# Changes to a minibinder against a MORN repeat variant

The target was a MORN repeat variant from Parapedobacter.

Target sequence: MKTLLLLCAALLTSGKTTPEVTLPAADTYFYGTLNGKKFTGRPGEFYYWFAGEDLFLSCNFSESEMFYAWINGMGPTARTGTFAWYDGSSYAGQKGKAILQQIIHGNSYSRPDTWRKVCEPGGHTKYQASEGGITISKIETANGETFLEGTMTATLWDNRTRCNAAKAADVSIAFRIAESKL

Starting binder: MSEEERQSKRFARFVREYFEDLKDSKDEDDKAELRGFLKGMEYHIEKGPYSEEREKLYKEIEKVV

Here is the predicted structure of the unmutated complex.
């Protein structure tokens, strides 16, 4: 938390003349803005894991809220790249695409997500993906642990409304995360 | 209980709440969302500490997707 707060302050207040802050290799962070308000992942409560070839990430950032994200078809190991948000086809089988959800504890009817269903006159439907994606910019091994660094940017729609969901949030995230130790 | 174990139980609780809201849905998008949670849980079932609650939840979701 302390190191992340210092990094955020330096990045926000310094402009072009401040050198890039270098964190110790073992340090992790997950922070950003949600609707323009800063948030910071709770220490020890953000990480990634693989399920088959899919990469999953989670971050608790308050007592009641978490981000949950995944990249389909990342591979059995991580790789760098930019993985666009899911573009409105069936969730399953969208290799190389990503999803980000905001999960709010005790409010299962609010489902902000990086995709929405668009329903048009005449009963025709299609899907819309947010612009942006997950960028994994660096993969670093230190002391036997593998860390992923990157960013996410997205618009989230509250899919409680099944058609034409309203915008719920704009989110911008920077992360450096370690694999889950479970 | 370790911090990671606590996080895993919190994750399962969030998924339980979603499942209870979606379990009777006929909407394919709702089912696709549940499949995403099911896939994410596979790691915790395979690698995490045994939890009867997580095993039961996994099987319950599997039946409706």

All structures and binding effects described here came from computation, and none was measured.

## G36I

The interface after G36I, in the binder's second helix, was predicted to be more stable. Glycine had only grazed the target's F56, Y68, W70 and Y91, whereas isoleucine rested against W70 and Y91, plausibly filling space beside their aromatic rings. This variant became the template, the best design so far and the basis for further changes.

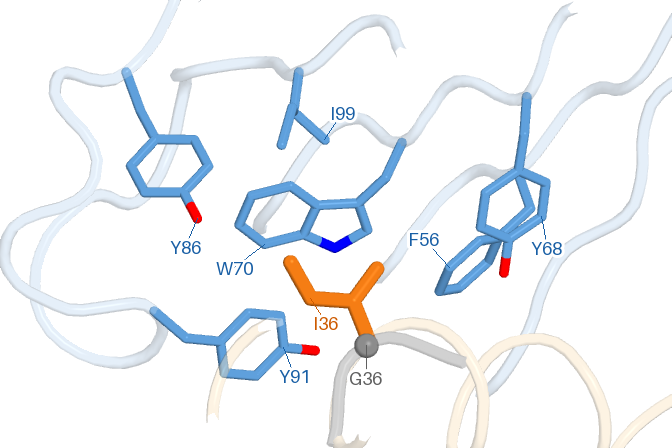
G36I near the target's F56, Y68, W70 and Y91, with the old side chain gray, the new one orange and target residues blue. Each close-up shows one of several predicted models, with close polar atoms joined by dashes; the text counts only contacts that most of the models share.

## E4M+E5Y+L22Y

In this model, E4M+E5Y+L22Y in the first helix left the binder no better or worse at binding. Methionine reached the target's Y47 and S180 as well as K181 and L182, but neither tyrosine made close contact, and position 22 lost the target's R111. Gains and losses may have cancelled, and the template stayed.

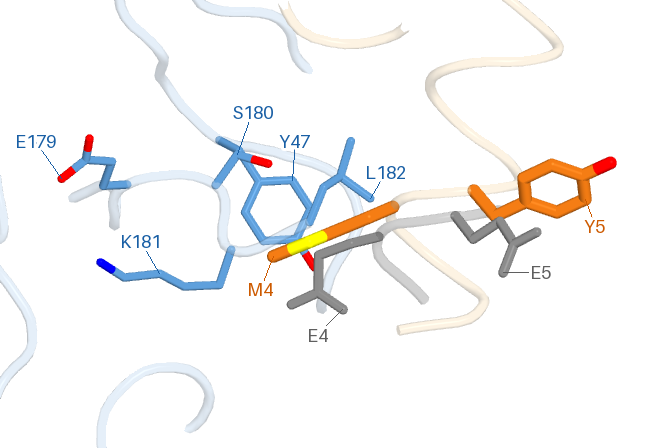
E4M and E5Y near the target's Y47, S180, K181 and L182.

## E33Q

The E33Q variant was predicted to associate with the target more readily than the template. In the second helix, glutamate had formed a salt bridge with the target's R111 but also sat near its negative D113. Glutamine kept the hydrogen bond to the target's Q101 and shed the charge, so relief from repulsion may have outweighed the lost bridge. This became the template.

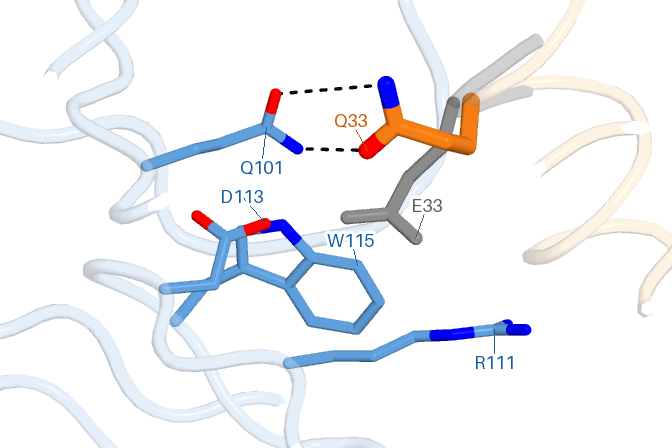
E33Q among the target's Q101, R111, D113 and W115.

## R13Y

Predicted binding remained comparable after R13Y. Both side chains lay against the target's H105 from the first helix, and the ring found no new partner. The change was not kept.

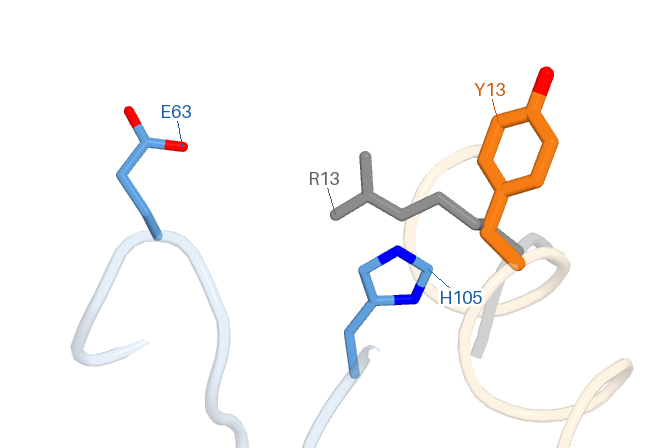
R13Y beside the target's E63 and H105.

## A32Q+H44M+G48F

The modelled interface after A32Q+H44M+G48F was far less stable, and the template was retained. In the second helix, glutamine gained a hydrogen bond to the backbone of the target's G88, while methionine widened its contacts but lost histidine's bond to the target's Y47. Phenylalanine hardly reached the target. Replacing a flexible loop glycine might have strained the binder, though no change was tested separately.

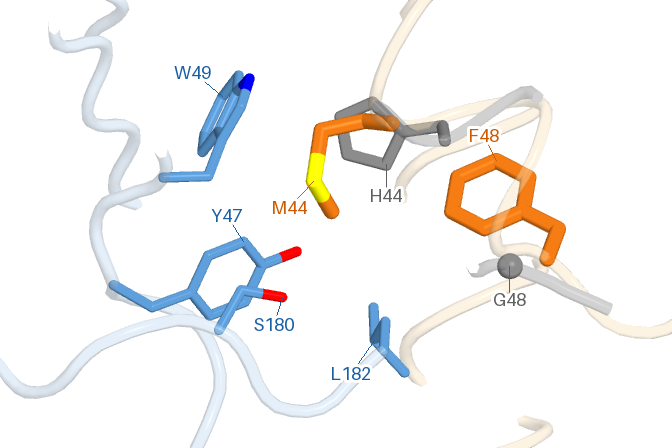
H44M and G48F near the target's Y47, W49, S180 and L182.

## H44F

H44F appeared to leave computed binding about the same. Phenylalanine stayed against the target's W49 and traded the Y47 hydrogen bond for contact with L182. That bond therefore seemed dispensable, but the template remained unchanged.

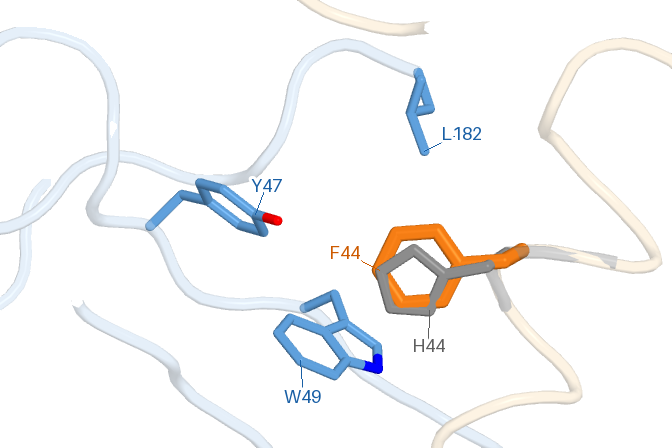
H44F beside the target's Y47, W49 and L182.

## D21Q

The D21Q variant was expected to associate less readily and was set aside. This first-helix aspartate had formed salt bridges with the target's R111 and R160. Glutamine offered hydrogen bonds to R111 and the S108 backbone, probably a poor substitute for negative charge beside arginines.

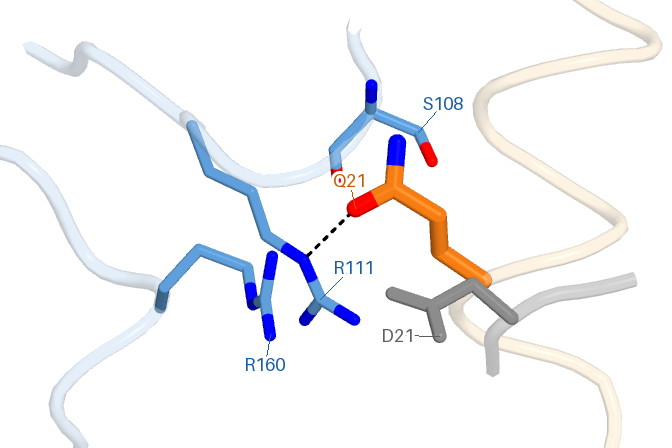
D21Q near the target's S108, R111 and R160.

## Q7E+R10Q+H44Y

Predicted binding deteriorated after Q7E+R10Q+H44Y, so the template stood. In the first helix, glutamate added hydrogen bonds to the target's Y47 and S58, and glutamine to its N60 and E63 backbone. Tyrosine preserved histidine's Y47 bond. However, removing arginine broke a salt bridge with the target's E45 just as a negative charge arrived beside it, which may have outweighed those gains.

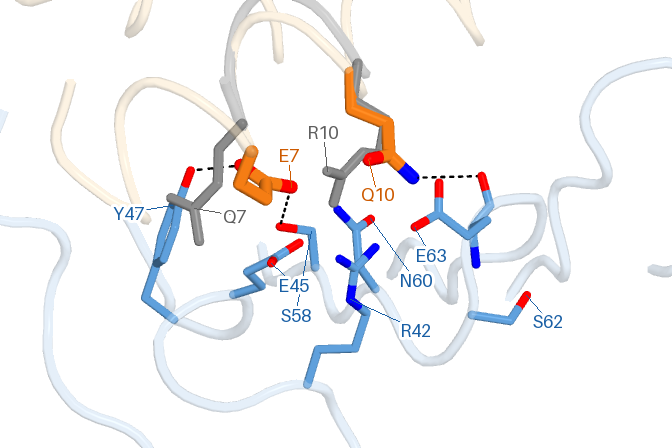
Q7E and R10Q near the target's R42, E45, Y47, S58, N60 and E63.

## Q7I+L22Q+D30E

With Q7I+L22Q+D30E, the predicted interface was much less stable, and the variant was dropped. Isoleucine still touched the target's E45 and Y47, and glutamate in the second helix maintained the salt bridge to its R162. Position 22 lost the target's R111, and elsewhere the bridge from binder D27 to target K117 disappeared. These differences did not clearly explain so large a decline.

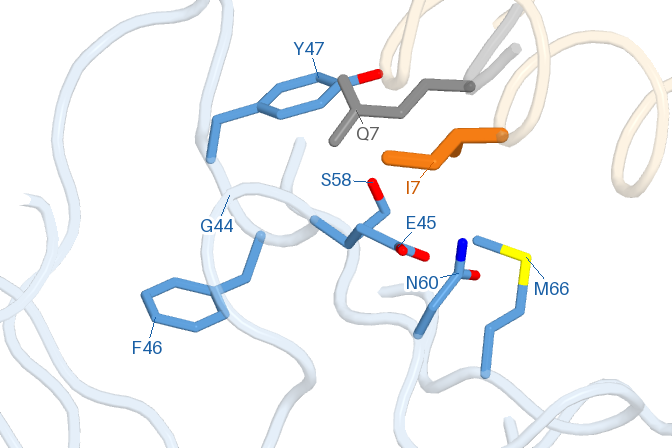
Q7I near the target's E45, Y47 and S58.

## E4H+F14Y+F37W

In this model, E4H+F14Y+F37W made the binder better at binding, and it became the template. Histidine extended position 4 from the target's L182 to Y47 and S180. Tyrosine kept phenylalanine's contacts and added a hydrogen bond to the target's E63 backbone. In the second helix, tryptophan stayed against the target's Y68 but exchanged I103 for a bond to Q101. The gain could not be assigned to any one change.

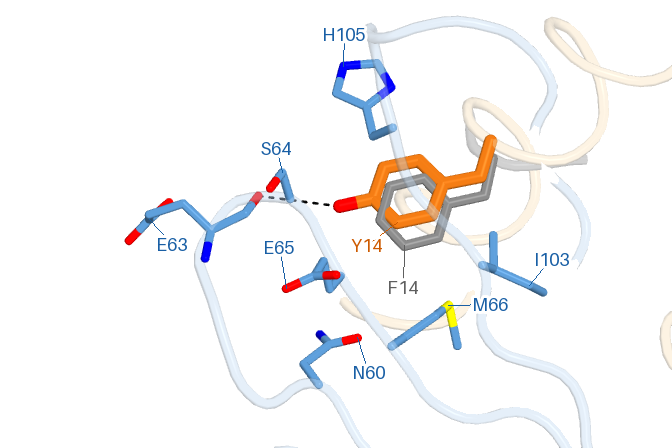
F14Y among the target's E63, S64, M66, I103 and H105.

## G40A

The G40A variant was predicted to associate about as readily as the template, which stayed in place. Alanine preserved this second-helix position's backbone hydrogen bond to the target's W49, and its methyl group met F56 and Y68. Meanwhile the binder's Y14 lost its bond to the target's E63, perhaps offsetting the snugger fit.

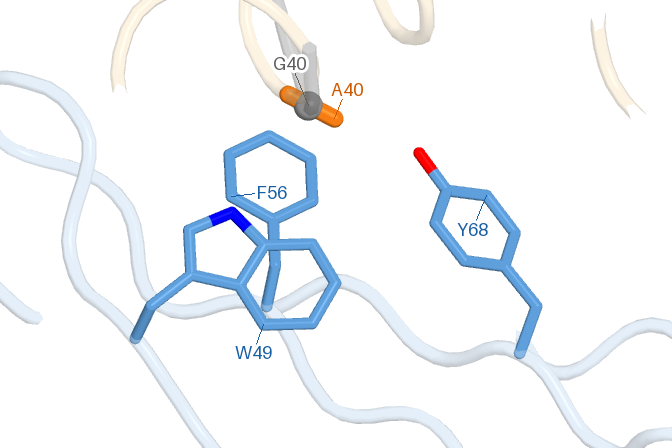
G40A beside the target's W49, F56 and Y68.

## Y14F+W37F+G40A

Computed binding improved after Y14F+W37F+G40A, giving a new template. The restored phenylalanines gave up hydrogen bonds to the target's E63 and Q101, but position 14 now touched its E65 and position 37 regained I103. Alanine again met the target's F56 and Y68. Since G40A alone had made little difference, the reversions seemed to matter, possibly by suiting the nonpolar surface or accommodating alanine better.

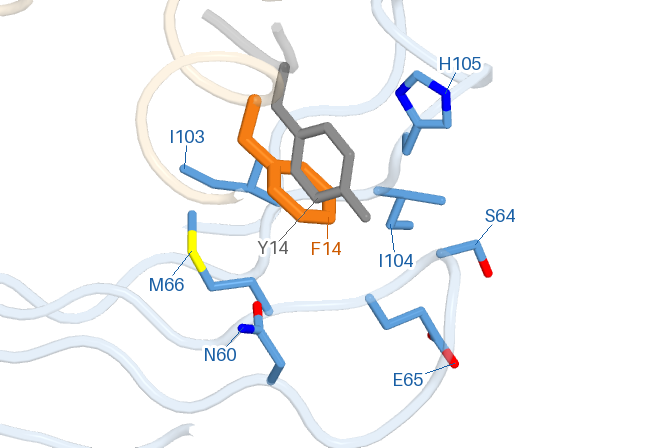
Y14F among the target's S64, E65, M66, I103 and H105.

## E3R+Q33N+A40G

The interface after E3R+Q33N+A40G was modelled as less stable, and the changes were not kept. At the start of the first helix, arginine lost glutamate's hydrogen bond to the target's Y47. The shorter asparagine still bonded to the target's Q101, while glycine withdrew from its F56 and Y68. Looser packing was one plausible cause.

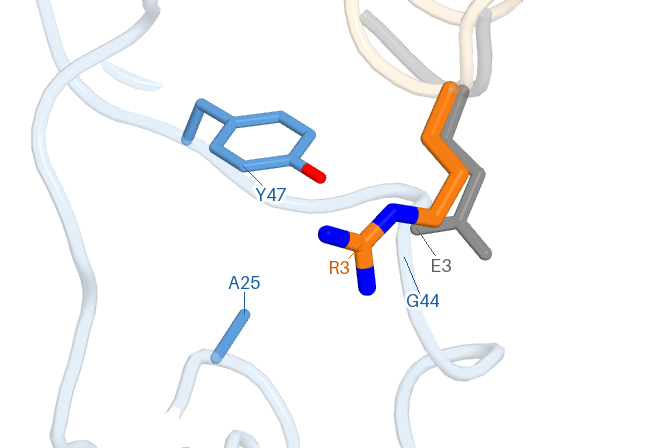
E3R near the target's A25, G44 and Y47.

## R10S+I36V+A40R

R10S+I36V+A40R appeared to leave the binder far worse at binding in this model, and the template was retained. The variant could not be placed reliably on the target, so its contacts were unknown. Serine removed the charge that had paired with the target's E45, and valine shortened a side chain lying against its aromatics. Arginine may also have been too bulky for alanine's place among the target's W49, F56 and Y68.

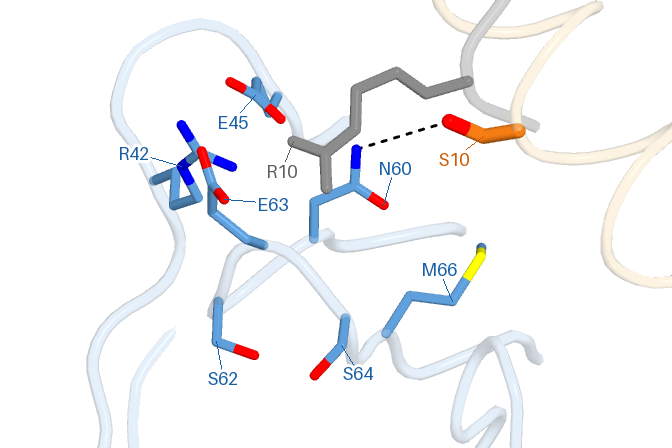
R10S near the target's R42, E45, N60, S62 and E63.

## Q33F

The Q33F variant was predicted to associate less readily than the template and was discarded. Phenylalanine still touched the target's Q101 but could not hydrogen-bond to it, suggesting that this site preferred a polar partner.

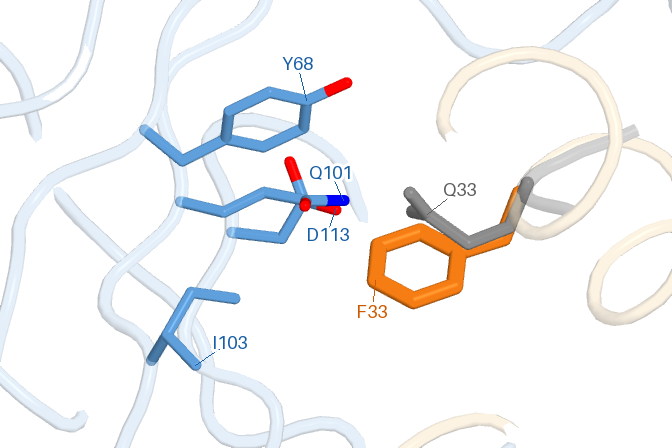
Q33F near the target's Y68, Q101, I103 and D113.

## E3R

Modelled binding remained comparable after E3R alone, and the template stayed. Arginine kept contact with the target's G44 but lost the Y47 hydrogen bond, evidently at little cost. This pointed to Q33N, A40G or a combined effect as the source of the decline with E3R+Q33N+A40G.

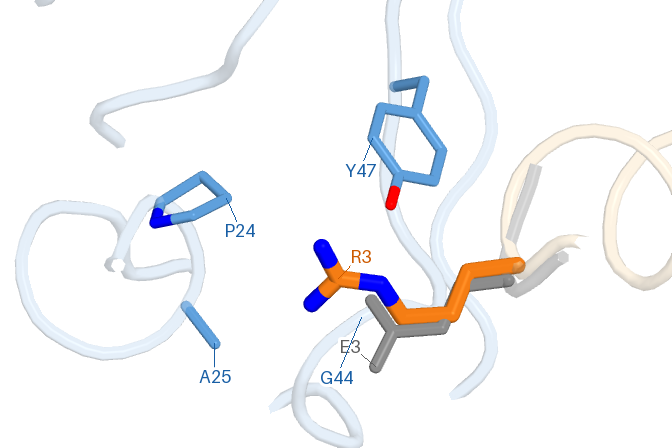
E3R beside the target's P24, A25, G44 and Y47.

## E3R+D21E+I36G

The interface after E3R+D21E+I36G was predicted to be about as stable as before, leaving the template in place. Arginine again lost the bond to the target's Y47, while glutamate preserved aspartate's salt bridge to its R111. Glycine gave up close contact with the target's F56, W70 and Y91. The contacts did not explain why this cost so little, given the earlier benefit of isoleucine.

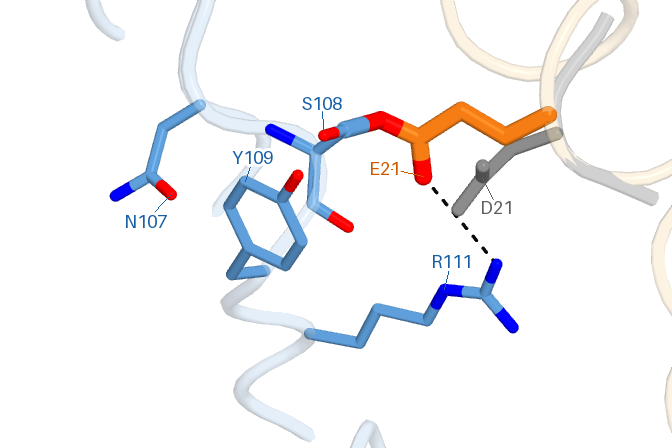
D21E beside the target's S108, Y109 and R111.

## The final design

The best design overall was the template produced by Y14F+W37F+G40A. It differed from the start by E4H+E33Q+G36I+A40 in place of G40, and was predicted to bind far better, with a confidently modelled interface.

Final binder: MSEHERQSKRFARFVREYFEDLKDSKDEDDKAQLRIFLKAMEYHIEKGPYSEEREKLYKEIEKVV

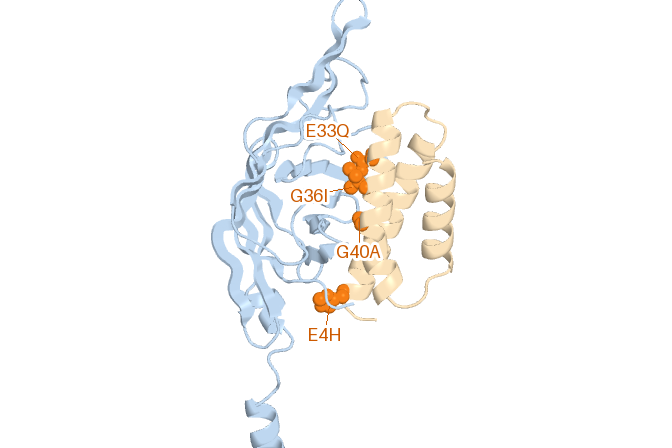
The final complex, with the target pale blue, the binder pale orange and side chains that differ from the start shown as orange spheres.

## What the predictions favored

The predictions favored a nonpolar core, with the binder's F11, F14 and F37 covering the target's W49, M66, Y68 and I103. Isoleucine at binder position 36 helped beside the target's W70 and Y91, although its value seemed to depend on context. Position 40 suited a small side chain, and alanine was adopted only together with the restored phenylalanines.

Around this core, binder position 33 favored glutamine, which could hydrogen-bond to the target's Q101 without bringing negative charge near D113. Position 21 favored an acid facing the target's R111. The best design also paired binder R10 with target E45, D27 and D29 with K117, and D30 with R162, while its H4, Y43 and H44 lay against the target's C-terminal residues. These contributions were not individually established. Binder positions 3, 13 and 44 tolerated the single changes tried.

The predictions argued against neutralizing position 21 or placing phenylalanine at 33. Less conclusively, because the changes came in groups, they warned against losing R10, crowding position 40 with arginine or giving loop position 48 a bulky side chain.